Interviewer: The target is a type II toxin-antitoxin system HicB family antitoxin from Clostridium, possibly a single domain of it.

Target sequence: MNVKLKIPVIIYKEGDTFTAEYVGLKNIEYGYSTLEELKKDFIKGIESGIEGLVEHNLSIPDTETIIKELRGELELQSFEMIQSIEFIEYTITA

Starting binder: NEILEELSEIAKELARQIVDIVYKIMTDDGSSEEELEEELDRLIRKYRIAKSAYMSLAAQLNN

Predicted starting complex, target first:
Amino acid sequence: MNVKLKIPVIIYKEGDTFTAEYVGLKNIEYGYSTLEELKKDFIKGIESGIEGLVEHNLSIPDTETIIKELRGELELQSFEMIQSIEFIEYTITA
Amino acid sequence: NEILEELSEIAKELARQIVDIVYKIMTDDGSSEEELEEELDRLIRKYRIAKSAYMSLAAQLNN
């Protein structure tokens, strides 16, 4: 039995470093010197985010929850500059 | 400042459009994904430009 997720990942660039925010998974990973290094860690970042949700007895987010969080992130006034939003399909295998 | 307020409103409208496109991508059955992602990239570019212009002008007006 497989559960498929499609997770939007906000990529920020500040100077020469990249940050990934895994929307809905309550995980932000900082300090990557290249986008390629960050992309290699996407699955690890999603798994870490999911593990954190389970540890705190939180549900895997649905689309509406993710969209609500994304809207909030985009309306914040901050110096962090969004570079892109990537979509990562992840399958939870029972 | 009127220019800063206008840039802020442009960014807010772009943010709403970005959220709408992300929702469509997340709920799409795959038939329009490439087209939707191209539109998302265009919207993010415009959003970055508006935010960058806002921050640059705000820095100039800081004193």

Designer: All structures and outcomes here are computed, with each substitution judged from a predicted interface rather than measured.

Interviewer: The first candidate is Y23T, in the binder's first helix. The tyrosine rests against the target's T63 and I67 and hydrogen-bonds to its E64. What does threonine do?

Designer: It ranks lower than the start, which stays in place. Threonine keeps only I67, and the binder's V19 and V22 lose some packing too. It is probably too short to reach a polar partner on the target.

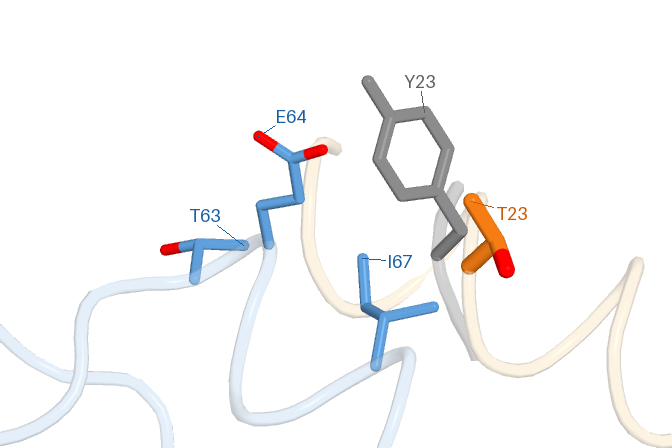
Y23T beside target T63, E64 and I67, with the old side chain gray, the new one orange and target residues blue. These views use one predicted model apiece and draw its polar contacts as dashes; the text follows the consensus of the predictions, so the two can differ.

Interviewer: What about I44L, in the second helix, where isoleucine lies against S84 and I85 on a target strand?

Designer: The substitution is predicted to be harmless, but brings no gain and is not kept. Leucine covers the same residues, and the binder's R48 adds a hydrogen bond to the backbone of target Q83. A hydrophobic side chain of equal size seems to serve equally well.

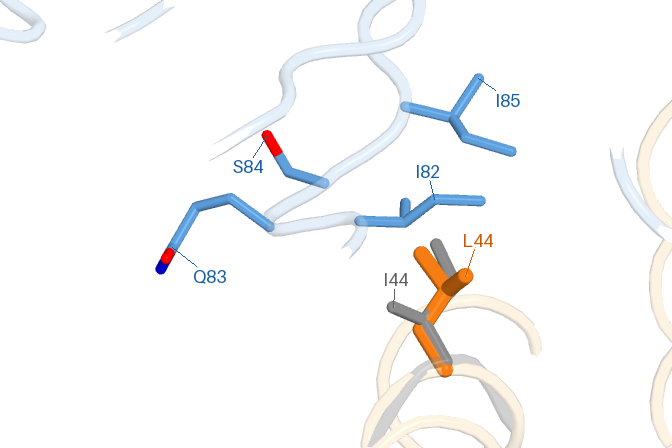
I44L with target I82, Q83, S84 and I85.

Interviewer: Next come Y23H and E37D together. The tyrosine touches target T63, E64 and I67, while E37, in the second helix, has no steady contact.

Designer: This candidate ranks about level, so the start stands. Histidine loses T63 but keeps I67 and the hydrogen bond to E64, and D37 makes no lasting contact. Set beside threonine, this suggests that a polar partner matters more here than touching T63.

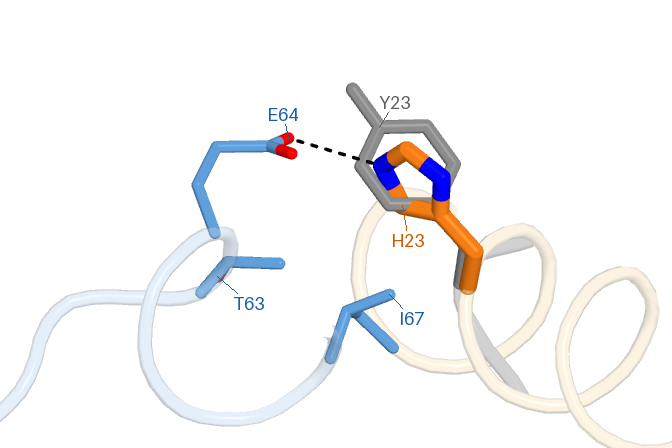
Y23H with target T63, E64 and I67.

Interviewer: And I18V with Y54W? The binder's I18 sits against target L74, and its Y54 grazes Q77 in a target loop.

Designer: Predicted affinity is essentially unchanged, and neither is kept. Valine still reaches L74, while tryptophan finds no steady partner. The pair apparently disturbs little that the interface relies on.

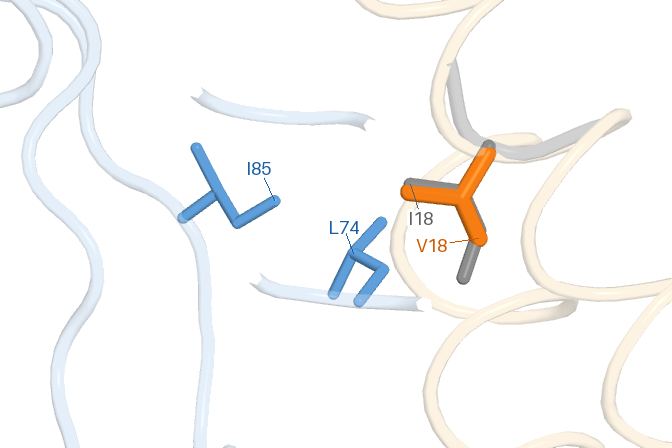
I18V with target L74 and I85.

Interviewer: Now A15I and Y23E, both in the first helix. Alanine touches target L74, and the tyrosine still meets T63, E64 and I67.

Designer: Predicted affinity rises, and this becomes the best design so far. Isoleucine spans target L74 and E75. Glutamate gives up T63 and E64, keeps I67 and forms a salt bridge with target R71. The binder's V19 also trades I67 and L70 for L74, which its I18 lets go of. Both the added hydrophobic bulk and the charge pairing could help, and the credit cannot be divided.

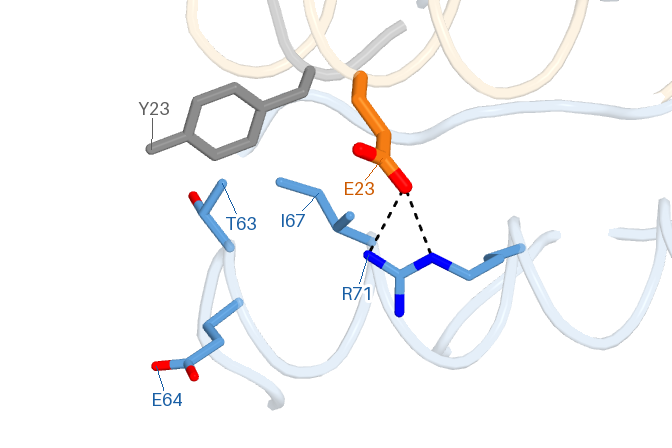
Y23E with target T63, E64, I67 and R71.

Interviewer: On that new design, what does K12R do? This first-helix lysine has no steady target contact.

Designer: The ranking hardly moves, so lysine stays. Arginine just brushes target Q77, and exchanging positive side chains at the rim probably changes little.

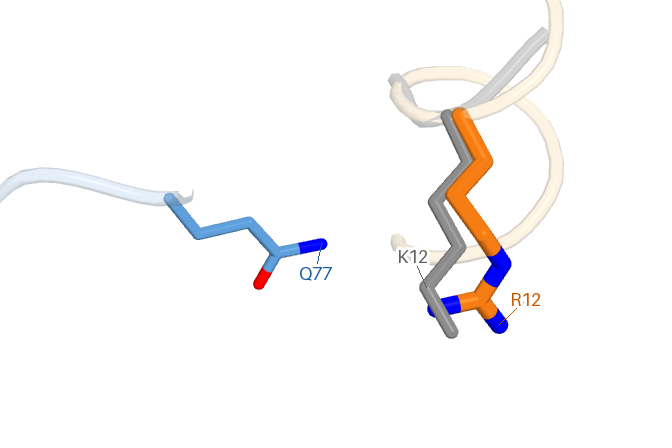
K12R with target Q77.

Interviewer: Its neighbor is next, with A11I. The alanine has no steady contact either.

Designer: This one is predicted to be helpful and joins A15I and Y23E in the best design so far. Isoleucine itself only skims target Q77. However, the binder's I15 now packs against Q77, and its Y47 gains a hydrogen bond to the backbone of target I82, while its R48 loses packing there. The benefit may come from how the binder settles, since the direct contact explains little.

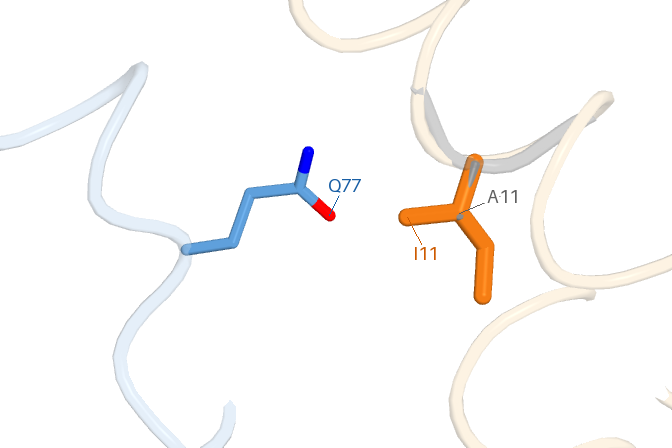
A11I with target Q77.

Interviewer: How about K51L, in the second helix? Lysine hydrogen-bonds to the backbone of target S78 and leans on M81.

Designer: It comes out about even and is not adopted. Leucine cannot make that bond, but lies against target F79, E80 and M81. The binder's Y47 switches its hydrogen bond from I82 to the S78 backbone. The new packing and that switch may offset the losses.

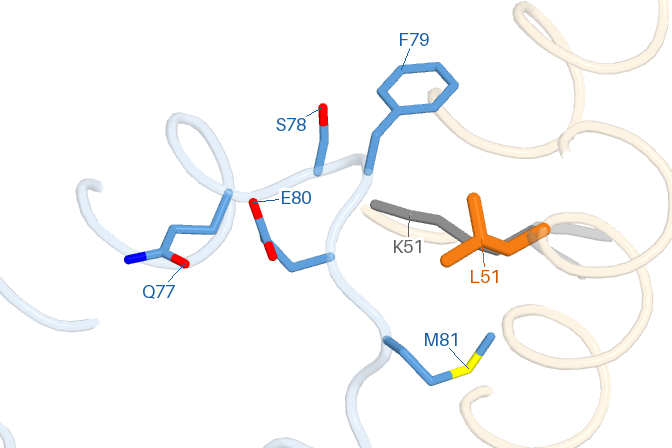
K51L with target Q77, S78, F79, E80 and M81.

Interviewer: Then K51L is paired with V22A. Lysine has those same contacts, and the first-helix valine nestles against target L70, L74 and F87.

Designer: Predicted affinity falls sharply, and both are dropped. Alanine retains only F87, leucine merely skirts the target loop, and the binder's E23 loses its salt bridge. Since K51L alone is harmless, V22A is the likely cause, at least in this pairing. A methyl group probably leaves a gap in the hydrophobic patch between the target's helix and strand.

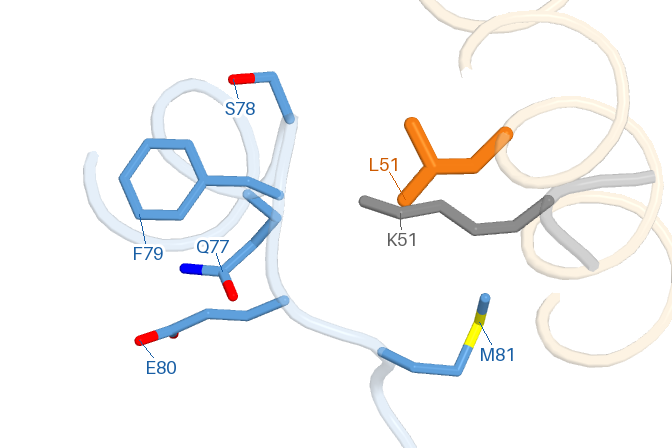
K51L with target Q77, S78, F79, E80 and M81.

Interviewer: What happens with I44V? The isoleucine, again, covers target S84 and I85.

Designer: It ranks lower, so isoleucine remains. Valine holds I85 but loses S84, and the first helix rearranges its contacts, giving up the salt bridge to target R71. Given that leucine is tolerated, reach seems to matter more here than branching.

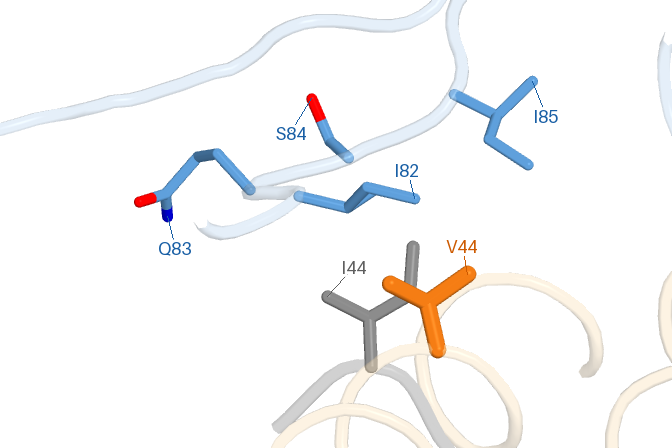
I44V with target I82, Q83, S84 and I85.

Interviewer: Another candidate combines L40V and Y47V in the second helix. Leucine touches target F87, and tyrosine packs against target I82 and hydrogen-bonds to its backbone.

Designer: The pair is predicted to be very harmful and is discarded. V40 only grazes target I85, and V47 meets F79 instead of I82. The binder's R48 also loses its M81 contact and its hydrogen bond to Q83. A new salt bridge from binder E33 to target K6 does not make up for this. Shorter side chains probably loosen the hold on the strand, though neither can be blamed alone.

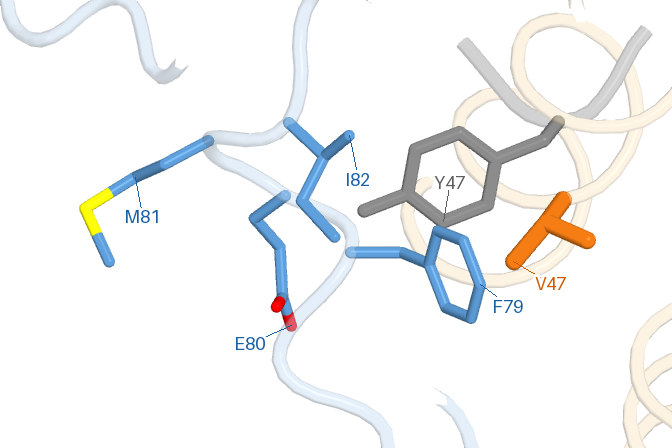
Y47V with target F79, E80, M81 and I82.

Interviewer: And S8G, early in the first helix, where serine has no steady contact?

Designer: It is predicted to be neutral, and serine is retained. Glycine finds no partner either. It can weaken a helix, but no cost shows at this position away from the interface.

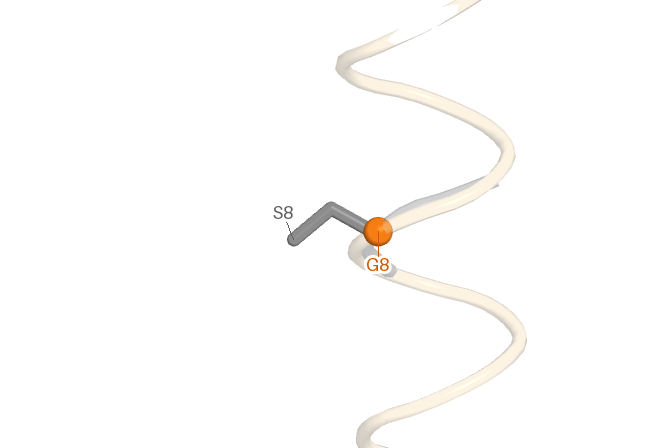
S8G, with no target residue close enough to be drawn.

Interviewer: Now I18E with R48H. Isoleucine lightly touches target L74 and I85. Arginine lies along target M81 and Q83, hydrogen-bonding to Q83 and the I82 backbone.

Designer: This ranks far lower and is set aside. The binder's placement becomes too uncertain to describe new contacts. Glutamate would bring charge to a hydrophobic area where valine seems acceptable, and histidine lacks arginine's reach. Either or both could be responsible.

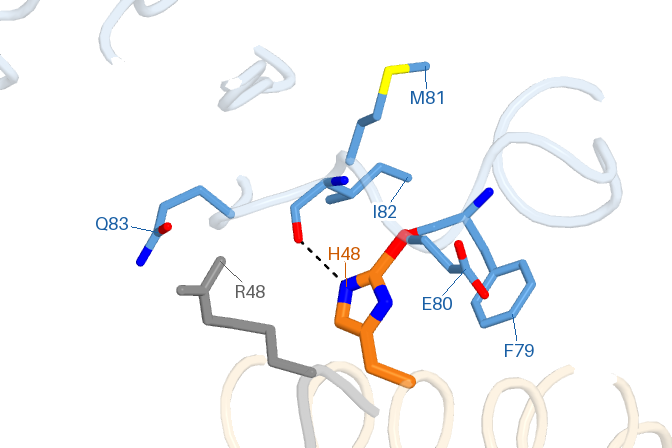
R48H with target F79, E80, M81, I82 and Q83.

Interviewer: K12R comes up again, this time with I11 in place and the lysine just brushing target Q77.

Designer: Predicted affinity holds steady, so lysine stays. Arginine makes the same glancing contact, which suggests the two are interchangeable here.

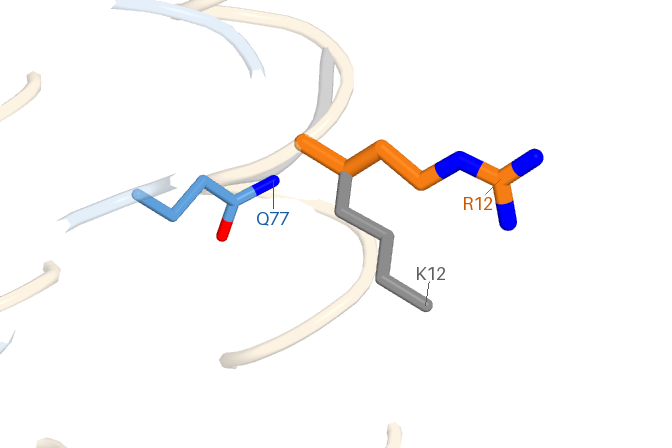
K12R with target Q77.

Interviewer: What about I15V with E23M? Isoleucine rests on target L74 and Q77, while glutamate touches I67 and pairs with R71.

Designer: There is a steep fall in predicted affinity, and neither goes forward. Valine only skims L74 and E75. Methionine lies against I67 and R71 but cannot form a salt bridge, and the binder's Y47 loses its bond to target I82. This fits a need for bulk at position 15, a polar partner for position 23, or both, but it does not separate them.

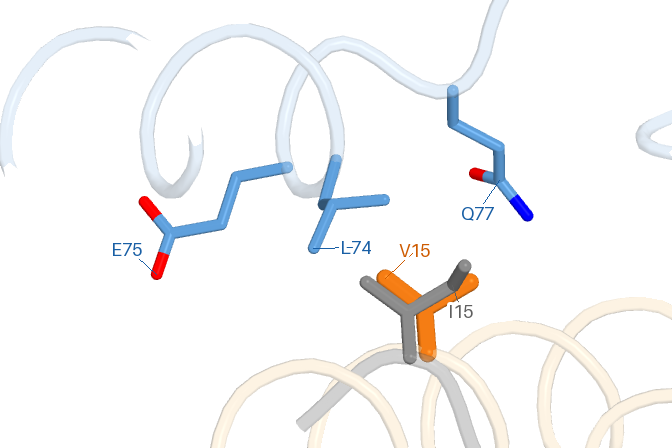
I15V with target L74, E75 and Q77.

Interviewer: How does L40F fare, replacing the leucine that touches target F87?

Designer: It ranks much lower, and leucine is kept. Phenylalanine contacts both I85 and F87, but the binder shifts. Its I15 leaves target Q77, its V19 leaves L74, and the salt bridge to R71 breaks. The ring may be too bulky for this spot, gaining local contact at the expense of the overall fit.

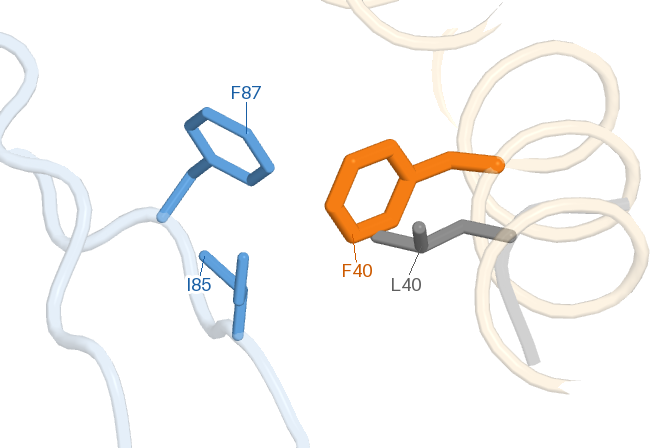
L40F with target I85 and F87.

Interviewer: And I11P with K12F? Both of these first-helix residues lightly touch target Q77.

Designer: Together they are predicted to be harmful, so the best design so far stands. Proline still grazes Q77 and phenylalanine packs against it, but the binder's Y47 loses its hydrogen bond to target I82. Proline lacks the backbone hydrogen that a helix needs and may distort this one, although the phenylalanine could also contribute.

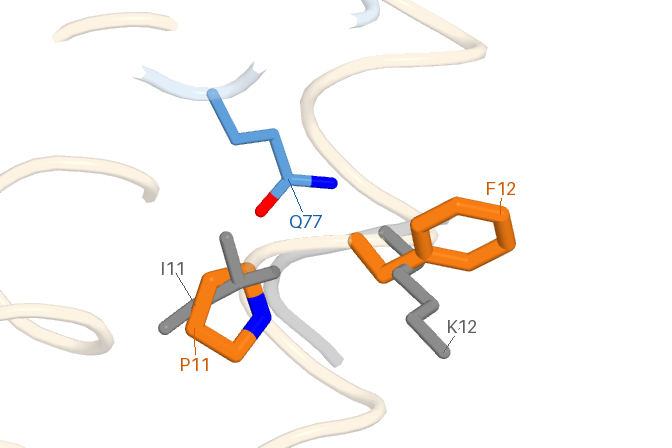
K12F and I11P with target Q77.

Interviewer: Which design comes out best overall?

Designer: The one carrying A11I, A15I and Y23E. It ranks far higher than the start, and its interface is predicted with confidence.

Final binder: NEILEELSEIIKELIRQIVDIVEKIMTDDGSSEEELEEELDRLIRKYRIAKSAYMSLAAQLNN

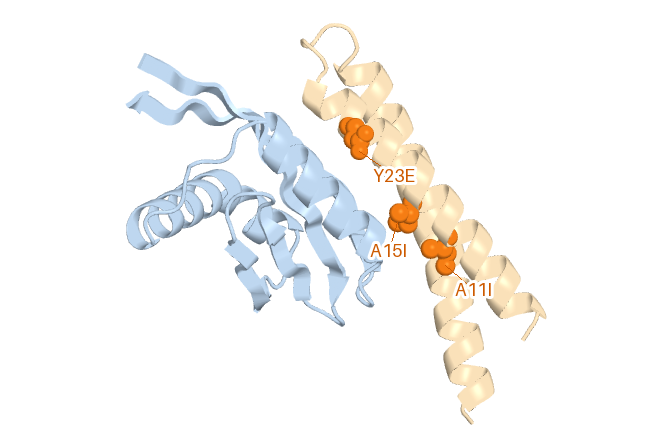
The whole final complex, with the target pale blue, the binder pale orange and the side chains that differ from the start as orange spheres.

Interviewer: So what does this target want from a binder?

Designer: The predictions favor a hydrophobic face on the first helix. The binder's I15, V19 and V22 gather around target L74, with V22 also reaching L70 and F87. Its M26 covers target P8, I66, I67 and F87, and its I25 touches F87 and makes a backbone hydrogen bond to K6, though positions 19, 25 and 26 are never varied. At the rim, isoleucine is favored over alanine at position 11. Position 23 appears to suit a side chain that reaches a polar partner, such as glutamate paired with target R71.

On the second helix, the predictions favor medium-sized hydrophobic residues against the target strand: leucine at 40, and isoleucine or leucine at 44. Long hydrogen-bonding side chains, Y47 and R48, hold the backbone of target I82. Positions 8, 12 and 51 tolerate their single substitutions.

The predictions argue against shrinking positions 22 or 44, threonine at 23 and phenylalanine at 40. With less certainty, since these changes come in pairs, they also discourage shortening 15, 40, 47 or 48, removing the charge at 23, adding one at 18, and putting proline in the first helix.